# Editing a minibinder against a bacterial glutathione peroxidase

Our target is a bacterial glutathione peroxidase: MTRTFILAALSGVLVGAGASCQSAPSATSTPQTATMSDQPTTAAAQGSVYDFTVTSLDSKPVDLEQYRGKKLLIVNTASECGYTKQYKGLEELAKARAGKLVVLGFPCNQFGGQEPGTATEIASFCEKNFGVTFPLMAKVDVKGDGATPLYKYLKTQTGEEPKWNFSKYLIDEKGKVVKFYPSGVEPMSTELLADIDKA

We start from this 82-residue minibinder: GTENLWEALEFIEEIGPDEPDYEENLINWYGSLQRQLAESQRRLASPRSSRRKKREYRQDIRDIKRIMRRVLELYREWEAAQ

Structure prediction before any mutation:
Amino acid sequence: MTRTFILAALSGVLVGAGASCQSAPSATSTPQTATMSDQPTTAAAQGSVYDFTVTSLDSKPVDLEQYRGKKLLIVNTASECGYTKQYKGLEELAKARAGKLVVLGFPCNQFGGQEPGTATEIASFCEKNFGVTFPLMAKVDVKGDGATPLYKYLKTQTGEEPKWNFSKYLIDEKGKVVKFYPSGVEPMSTELLADIDKA
Amino acid sequence: GTENLWEALEFIEEIGPDEPDYEENLINWYGSLQRQLAESQRRLASPRSSRRKKREYRQDIRDIKRIMRRVLELYREWEAAQ
């Protein structure tokens, strides 16, 4: 963290930038050069999160049907956010509830421009800094008209769309969207754990 | 554009200085804005950029600088209240 950094700038002394969730080169939010998962799946077909196919960070199709019978925690993520430390808690949660819950990370640059990196840079950041083992998806839009079909569906089911990085949706073991959590709700919080552990 | 950056500023102002991690969010976002400013400046200087794109980049640079000034003000206000 670079508290000294901000203070130096405010005191008229300029020093190079350095922050724990930054240092990624700037990247534009471009349509990805994906294979199958850029194509809309039938988001309205069945009303289950398991009906969606998404794109992994390494550009492979990920059919969410493979997670049928498990709860999902769907999280929009960023590398340069004050909440980026939540990756550690998300990894801990994924391990602590392995077999019952899958955490799915969706990198997104829509909130403050805090996920500018390429897929390779994002993967390296998450591995090196937090040892992330849960699935990370390709960078997507999660709000507005350009939101990926999955996130449009999540909004229709809850009336909530992400307002910042590290917003979360809990999906039950039948693929139903149960609850939305704003960014400040920690992955290992009593509230979130209690909701995950409900039958 | 910079619409997402203005919306982010509205969000930060809405949650306010009592939010846990407020200082960290300001510091990290300021660093991100510095990088975005540098990228827009680099694109403005590129011989590949059309005249229309250069106008867009100049506007983006103005907006980013205004937002950075506001973030510094929020930081100073937070610091003074400690």
């Amino acid at each position: 963290m670079t508290r000294t950094f901000i203070l130096a700038a405010l005191s008229g002394v300029l020093v190079g930038a350095g922050a724990s969730c930054q240092s990624a080169p700037s990247a534009t939010s471009t349509p990805q050069t994906a294979t199958m998962s850029d194509q809309p799946t039938t988001a309205a077909a069945q009303g289950s999160v398991y009906d969606f196919t998404v794109t992994s960070l390494d550009s492979k199709p990920v059919d969410l049907e493979q997670y049928r019978g498990k709860k999902l925690l769907i999280v929009n993520t960023a590398s340069e956010c004050g909440y980026t430390k939540q990756y550690k808690g998300l990894e801990e949660l994924a391990k602590a509830r392995a077999g019952k819950l899958v955490v799915l990370g969706f990198p997104c640059n829509q909130f403050g421009g805090q996920e500018p990196g390429t897929a390779t840079e994002i993967a390296s950041f998450c591995e090196k800094n937090f040892g992330v083992t849960f699935p990370l998806m390709a960078k997507v839009d999660v709000k507005g008209d350009g939101a990926t079909p999955l996130y449009k569906y999540l909004k229709t089911q809850t009336g909530e769309e992400p307002k910042w990085n590290f917003s979360k949706y809990l999906i039950d073991e039948k693929g139903k969207v149960v609850k939305f959590y704003p960014s400040g709700v920690e992955p290992m919080s009593t509230e979130l754990l209690a909701d995950i552990d409900k039958a | 554009g910079t619409e997402n950056l203005w919306e982010a500023l509205e969000f930060i102002e809405e949650i306010g200085p009592d939010e846990p991690d407020y200082e960290e969010n300001l510091i990290n976002w300021y660093g991100s804005l510095q990088r975005q400013l540098a990228e827009s400046q680099r694109r403005l200087a590129s011989p590949r950029s059309s005249r229309r794109k250069k106008r867009e980049y100049r506007q983006d640079i103005r907006d980013i600088k205004r937002i950075m000034r506001r973030v510094l003000e929020l930081y100073r206000e937070w610091e003074a209240a400690q």

The site to watch on the target includes a greasy helical stretch, I6 to L10, the region from E80 to K85, a glycine-rich loop around G112, and loop residues K143, K163 and W164. Every structure and binding effect here is a computational prediction, with no experimental measurement behind it. The starting design, our first running best, has no reliably predicted placement on the target.

## Round 1

We change the binder's A to I at position 8, P to K at position 20, and S to Y at position 32. Our model estimates that together these edits diminish binding. They fall in helix 1, a loop and helix 2, respectively. Neither design docks convincingly, so contacts offer no explanation, and we cannot single out one edit. We keep the starting design.

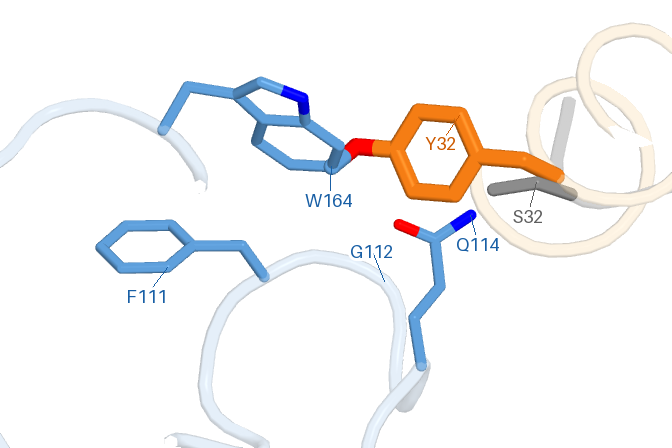
S to Y at position 32 near target F111, G112, Q114 and W164, with the old binder laid onto the new pose, the old side chain gray, the new one orange and target residues blue. These views use one predicted model apiece and draw its polar contacts as dashes; the text follows the consensus of the predictions, so the two can differ.

## Round 2

Next is N to M at position 28, in helix 2. All told, this variant is predicted to bind far more strongly. We now have a credible pose, with the methionine lying against target E80, C81 and G82. A flexible, nonpolar side chain can mold itself to such a surface, and probably costs less to bury than asparagine's amide. This becomes the running best.

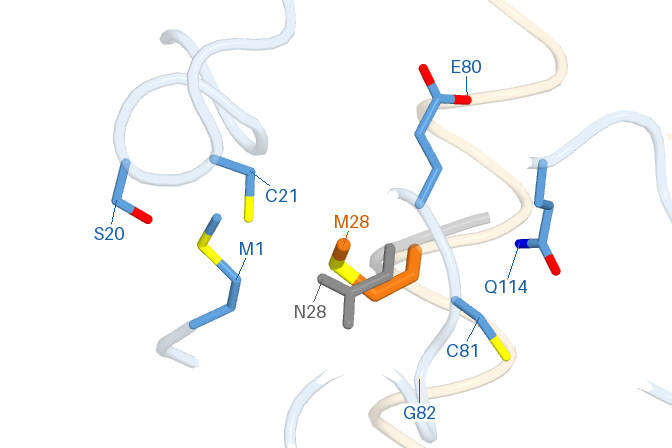
N to M at position 28, with target residues including E80, C81 and G82.

## Round 3

Now take E to M at position 7, in helix 1. From what the model says, this likely diminishes binding. The glutamate forms a salt bridge with target K143, which the uncharged methionine only grazes. The pose also shifts: binder I27 leaves target I6, and binder Y30 and Y75 leave target L10. The charge pair may therefore help position the whole binder. We keep E7.

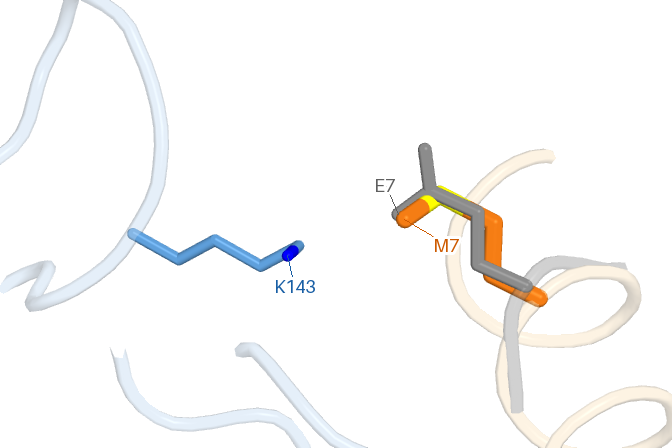
E to M at position 7, with target K143.

## Round 4

Carrying A to R at position 8, the binder forms a predicted interaction far weaker than that of the running best. This helix 1 alanine rests against target W164, and with arginine the model finds no dependable pose. A methyl group can sit close to a tryptophan ring, where a long, charged side chain may not fit. Alanine stays.

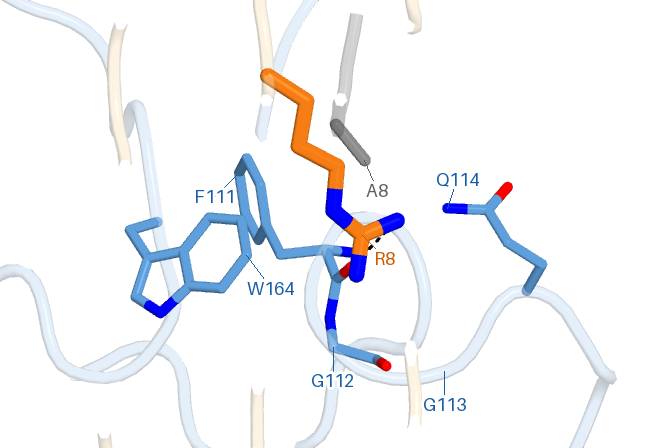
A to R at position 8, with target F111, G112, G113, Q114 and W164.

## Round 5

With N to F at position 25, in helix 2, we expect the binder to bind much worse. The asparagine lies against target G82 and Y83 and hydrogen bonds to the G82 backbone. With phenylalanine, the placement becomes uncertain. The ring cannot make that bond and may also be too bulky here, though this round cannot separate those explanations. We set the edit aside.

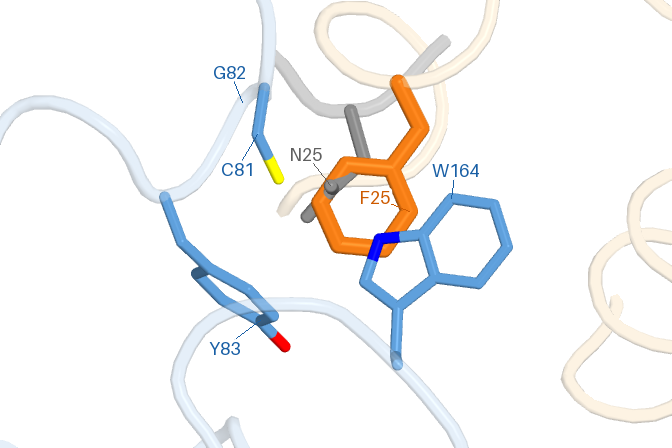
N to F at position 25, with target C81, G82, Y83 and W164.

## Round 6

The complex bearing F to M at binder position 11 is predicted to be far looser than with the running best. From helix 1, the phenylalanine presses against target K163 and W164, whereas the methionine variant has no trustworthy pose. Both side chains are hydrophobic, so the flat, rigid shape of a ring may be what suits this surface. We keep F11.

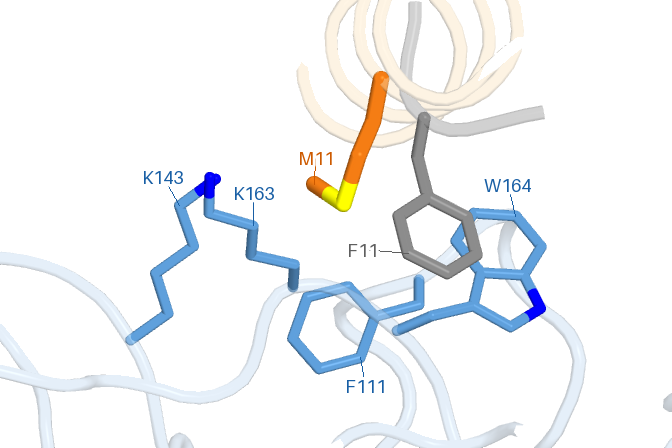
F to M at position 11, with target F111, K143, K163 and W164.

## Round 7

Here we have N to Y at position 25. Our model estimates that this sharply diminishes binding. Asparagine's contacts with target G82 and Y83 again give way to an unresolved pose. Tyrosine's hydroxyl can hydrogen bond, but it sits at the far end of a large ring, which suggests a problem of shape. The running best stands.

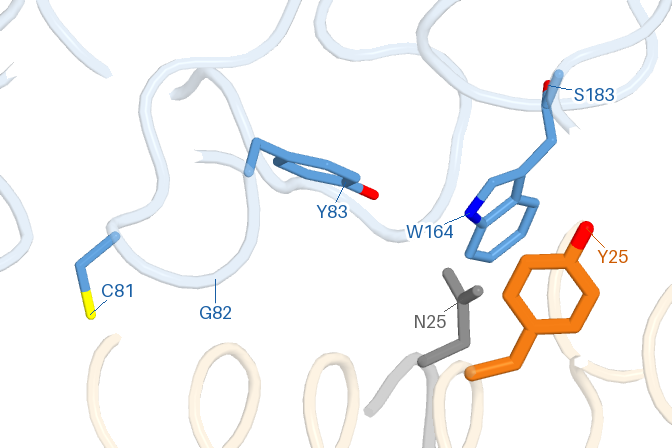
N to Y at position 25, with target C81, G82, Y83, W164 and S183.

## Round 8

Consider R to L at position 35, in helix 2. All told, the variant is predicted to bind far more weakly. The arginine makes a salt bridge with target E80, hydrogen bonds to the backbone of G113 and leans on P116. With leucine, no convincing pose remains, presumably because it offers neither the charge, the hydrogen bond donors nor the reach. We retain R35.

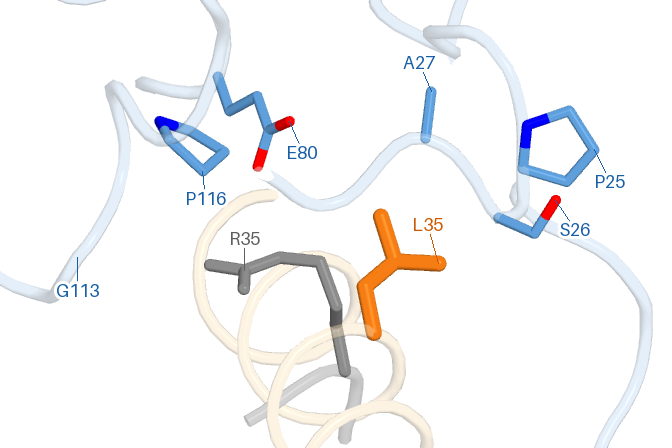
R to L at position 35, with target residues including E80, G113 and P116.

## Round 9

This round combines A to K at position 8, E to Y at position 24, and L to W at position 72. From what the model says, the combination likely diminishes binding greatly. Before the edits, binder A8 touches target W164; E24, in helix 2, meets target G82 and forms a salt bridge with K85; and L72, in helix 3, touches target L10. Afterward, the binder cannot be placed with confidence. Lysine at 8 recalls the arginine we saw there, but the lost charge at 24 or the added bulk at 72 could also matter. We carry none forward.

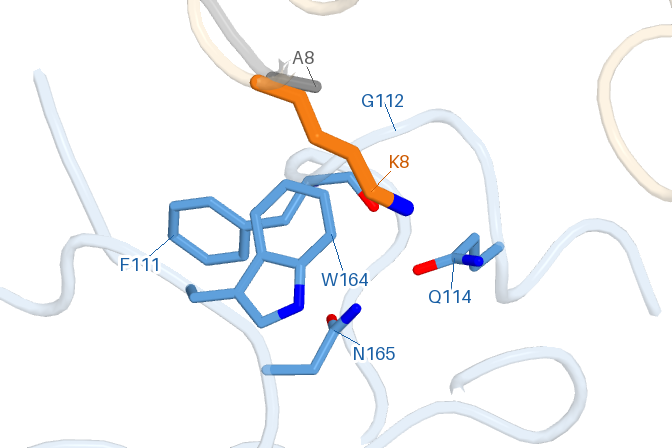
A to K at position 8 near target F111, G112, Q114, W164 and N165, with the variant laid onto the earlier design's pose.

## Round 10

Carrying L to Q at position 72, the binder forms a predicted interaction stronger than that of the running best. Glutamine keeps leucine's contact with target L10 and adds a hydrogen bond to the backbone of A9. Even a greasy stretch has polar backbone groups for an amide to use.

Elsewhere, binder E24 trades its salt bridge with target K85 for one with R3, and binder I27 gains contact with target R3 and L7. The benefit may come partly from this rearrangement. This is our new running best.

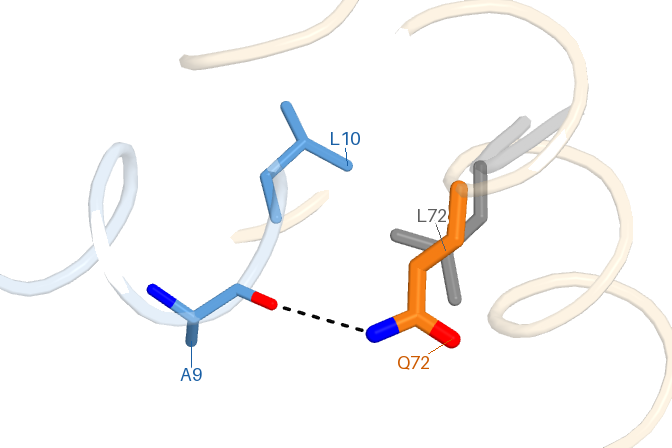
L to Q at position 72, with target A9 and L10.

## Round 11

With N to H at position 25, we expect the binder to bind worse. In the current running best, the asparagine touches target G82 and Y83 without its earlier hydrogen bond, and histidine does the same. The losses are elsewhere: binder F11 leaves target K163, and binder M28 leaves target G82. Perhaps even this smaller ring nudges its neighbors out of place. We keep asparagine.

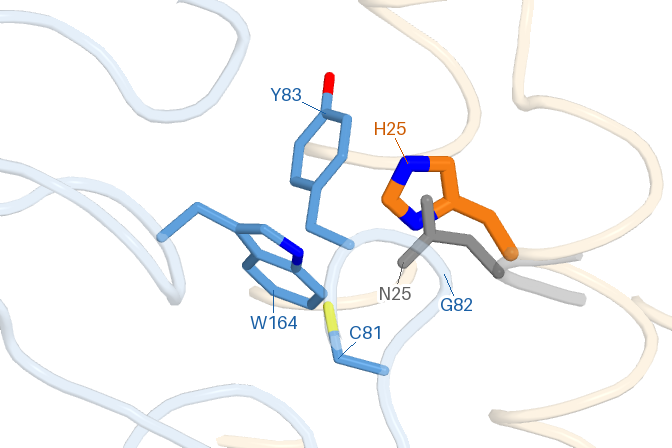
N to H at position 25, with target C81, G82, Y83 and W164.

## Round 12

Now we change F to H at position 11, E to D at position 19, and N to Q at position 25. The resulting complex is predicted to be tighter than with the running best. Histidine keeps a flat ring against target K163 and W164. Aspartate, in a binder loop, preserves glutamate's hydrogen bond to target Y83. Glutamine still touches target G82 and Y83, and adds hydrogen bonds to the G82 backbone and to W164.

Binder I12 also gains contact with target W164, while binder I27 loses target L10. The glutamine's new bonds are a tempting explanation, but this round isolates no single edit. All three go into the running best.

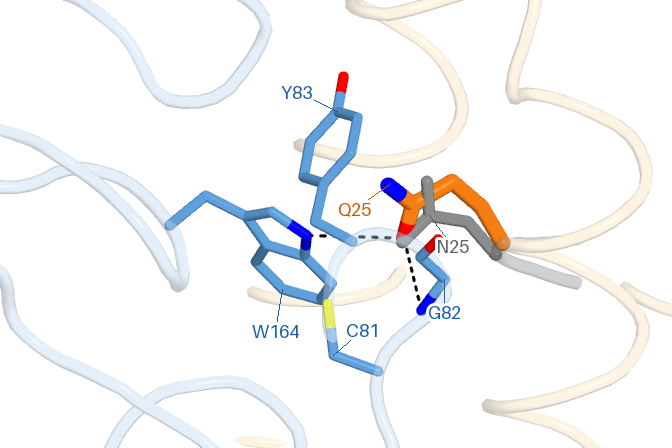
N to Q at position 25, with target C81, G82, Y83 and W164.

## Round 13

Next is Q to E at position 59, in helix 3. Our model estimates that this leaves binding about the same. Neither side chain makes lasting contact with the target, so the added charge probably has little to act on. We keep Q59.

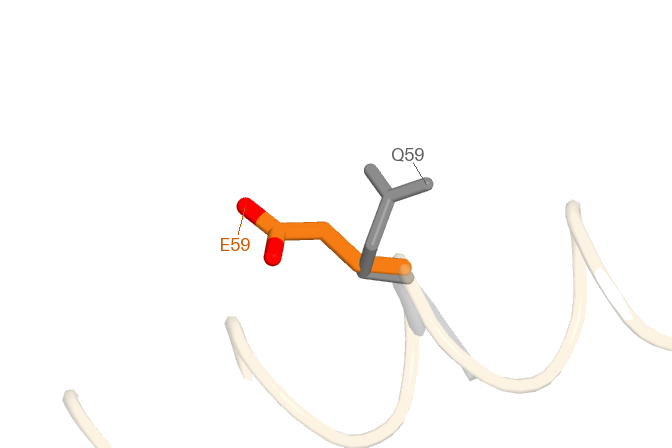
Q to E at position 59, with no target residue near enough to be drawn.

## Round 14

Take S to Q at position 32, in helix 2. All told, this variant is predicted to bind far more weakly. Serine nestles against target E80 and hydrogen bonds to both E80 and the G113 backbone. Glutamine keeps the E80 bond and touches target Q114, but loses the bond to G113.

The neighbors suffer too: binder R35 lets go of target G113 and P116, and binder Q36 loses its hydrogen bond to the target's G112 backbone. The longer side chain seems to hold the helix away from this loop. Serine stays.

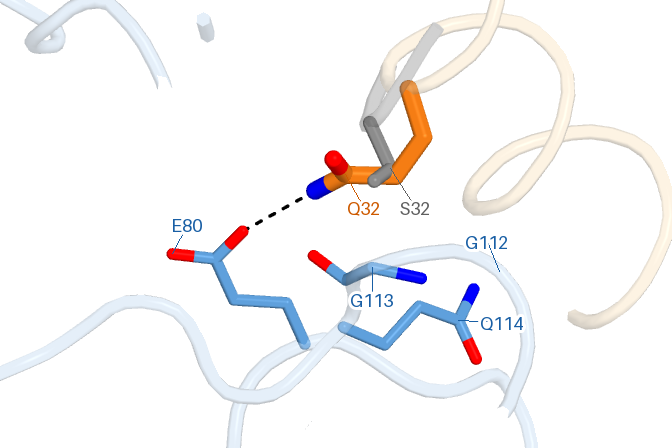
S to Q at position 32, with target E80, G112, G113 and Q114.

## Round 15

We now change Q to L at position 25. From what the model says, this likely has little effect on binding. Leucine maintains contact with target G82 and Y83 but gives up the hydrogen bonds to G82 and W164. Meanwhile, binder D19 and E24 settle against target Y83 and R3, respectively.

So glutamine's bonds appear dispensable, or else the new packing compensates for them. Across the variants at position 25, shape seems to matter more than polarity. We keep Q25.

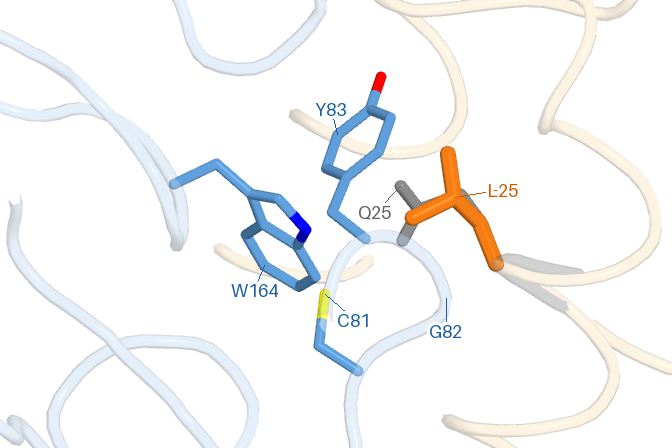
Q to L at position 25, with target C81, G82, Y83 and W164.

## What this target wants

The best design overall comes from round 12: GTENLWEALEHIEEIGPDDPDYEEQLIMWYGSLQRQLAESQRRLASPRSSRRKKREYRQDIRDIKRIMRRVQELYREWEAAQ

It carries F to H at position 11, E to D at position 19, N to Q at position 25, N to M at position 28, and L to Q at position 72. It has a confidently modelled interface and is predicted to bind far better than the start.

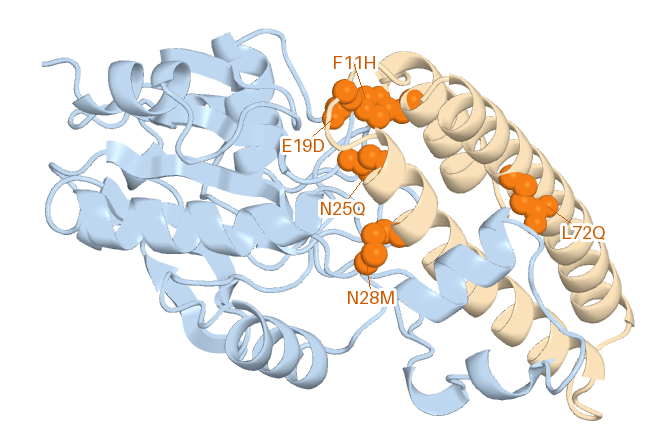
The whole final complex, with the target pale blue, the binder pale orange and side chains that differ from the start as orange spheres.

The predictions favor an interface centered on binder helix 2. They favor methionine at 28 against target E80 to G82, a small serine at 32 beside the glycine-rich loop, and arginine at 35 pairing with target E80. At 25, they favor a medium-sized side chain without a ring, such as glutamine or leucine. Binder W29 and Q36, never edited, also hydrogen bond to the target's G112 backbone.

On helix 1, they favor glutamate at 7 for target K143, with a small alanine at 8 and a flat ring at 11 against target W164. Along the target's greasy helix, binder I27, Y30 and Y75 supply packing, and glutamine at 72 is favored for adding a backbone hydrogen bond, probably along with the adjustments around it.

What the predictions advise against is rings at 25, long basic side chains at 8, methionine at 11, extra bulk at 32, and removing the charge at 7 or 35.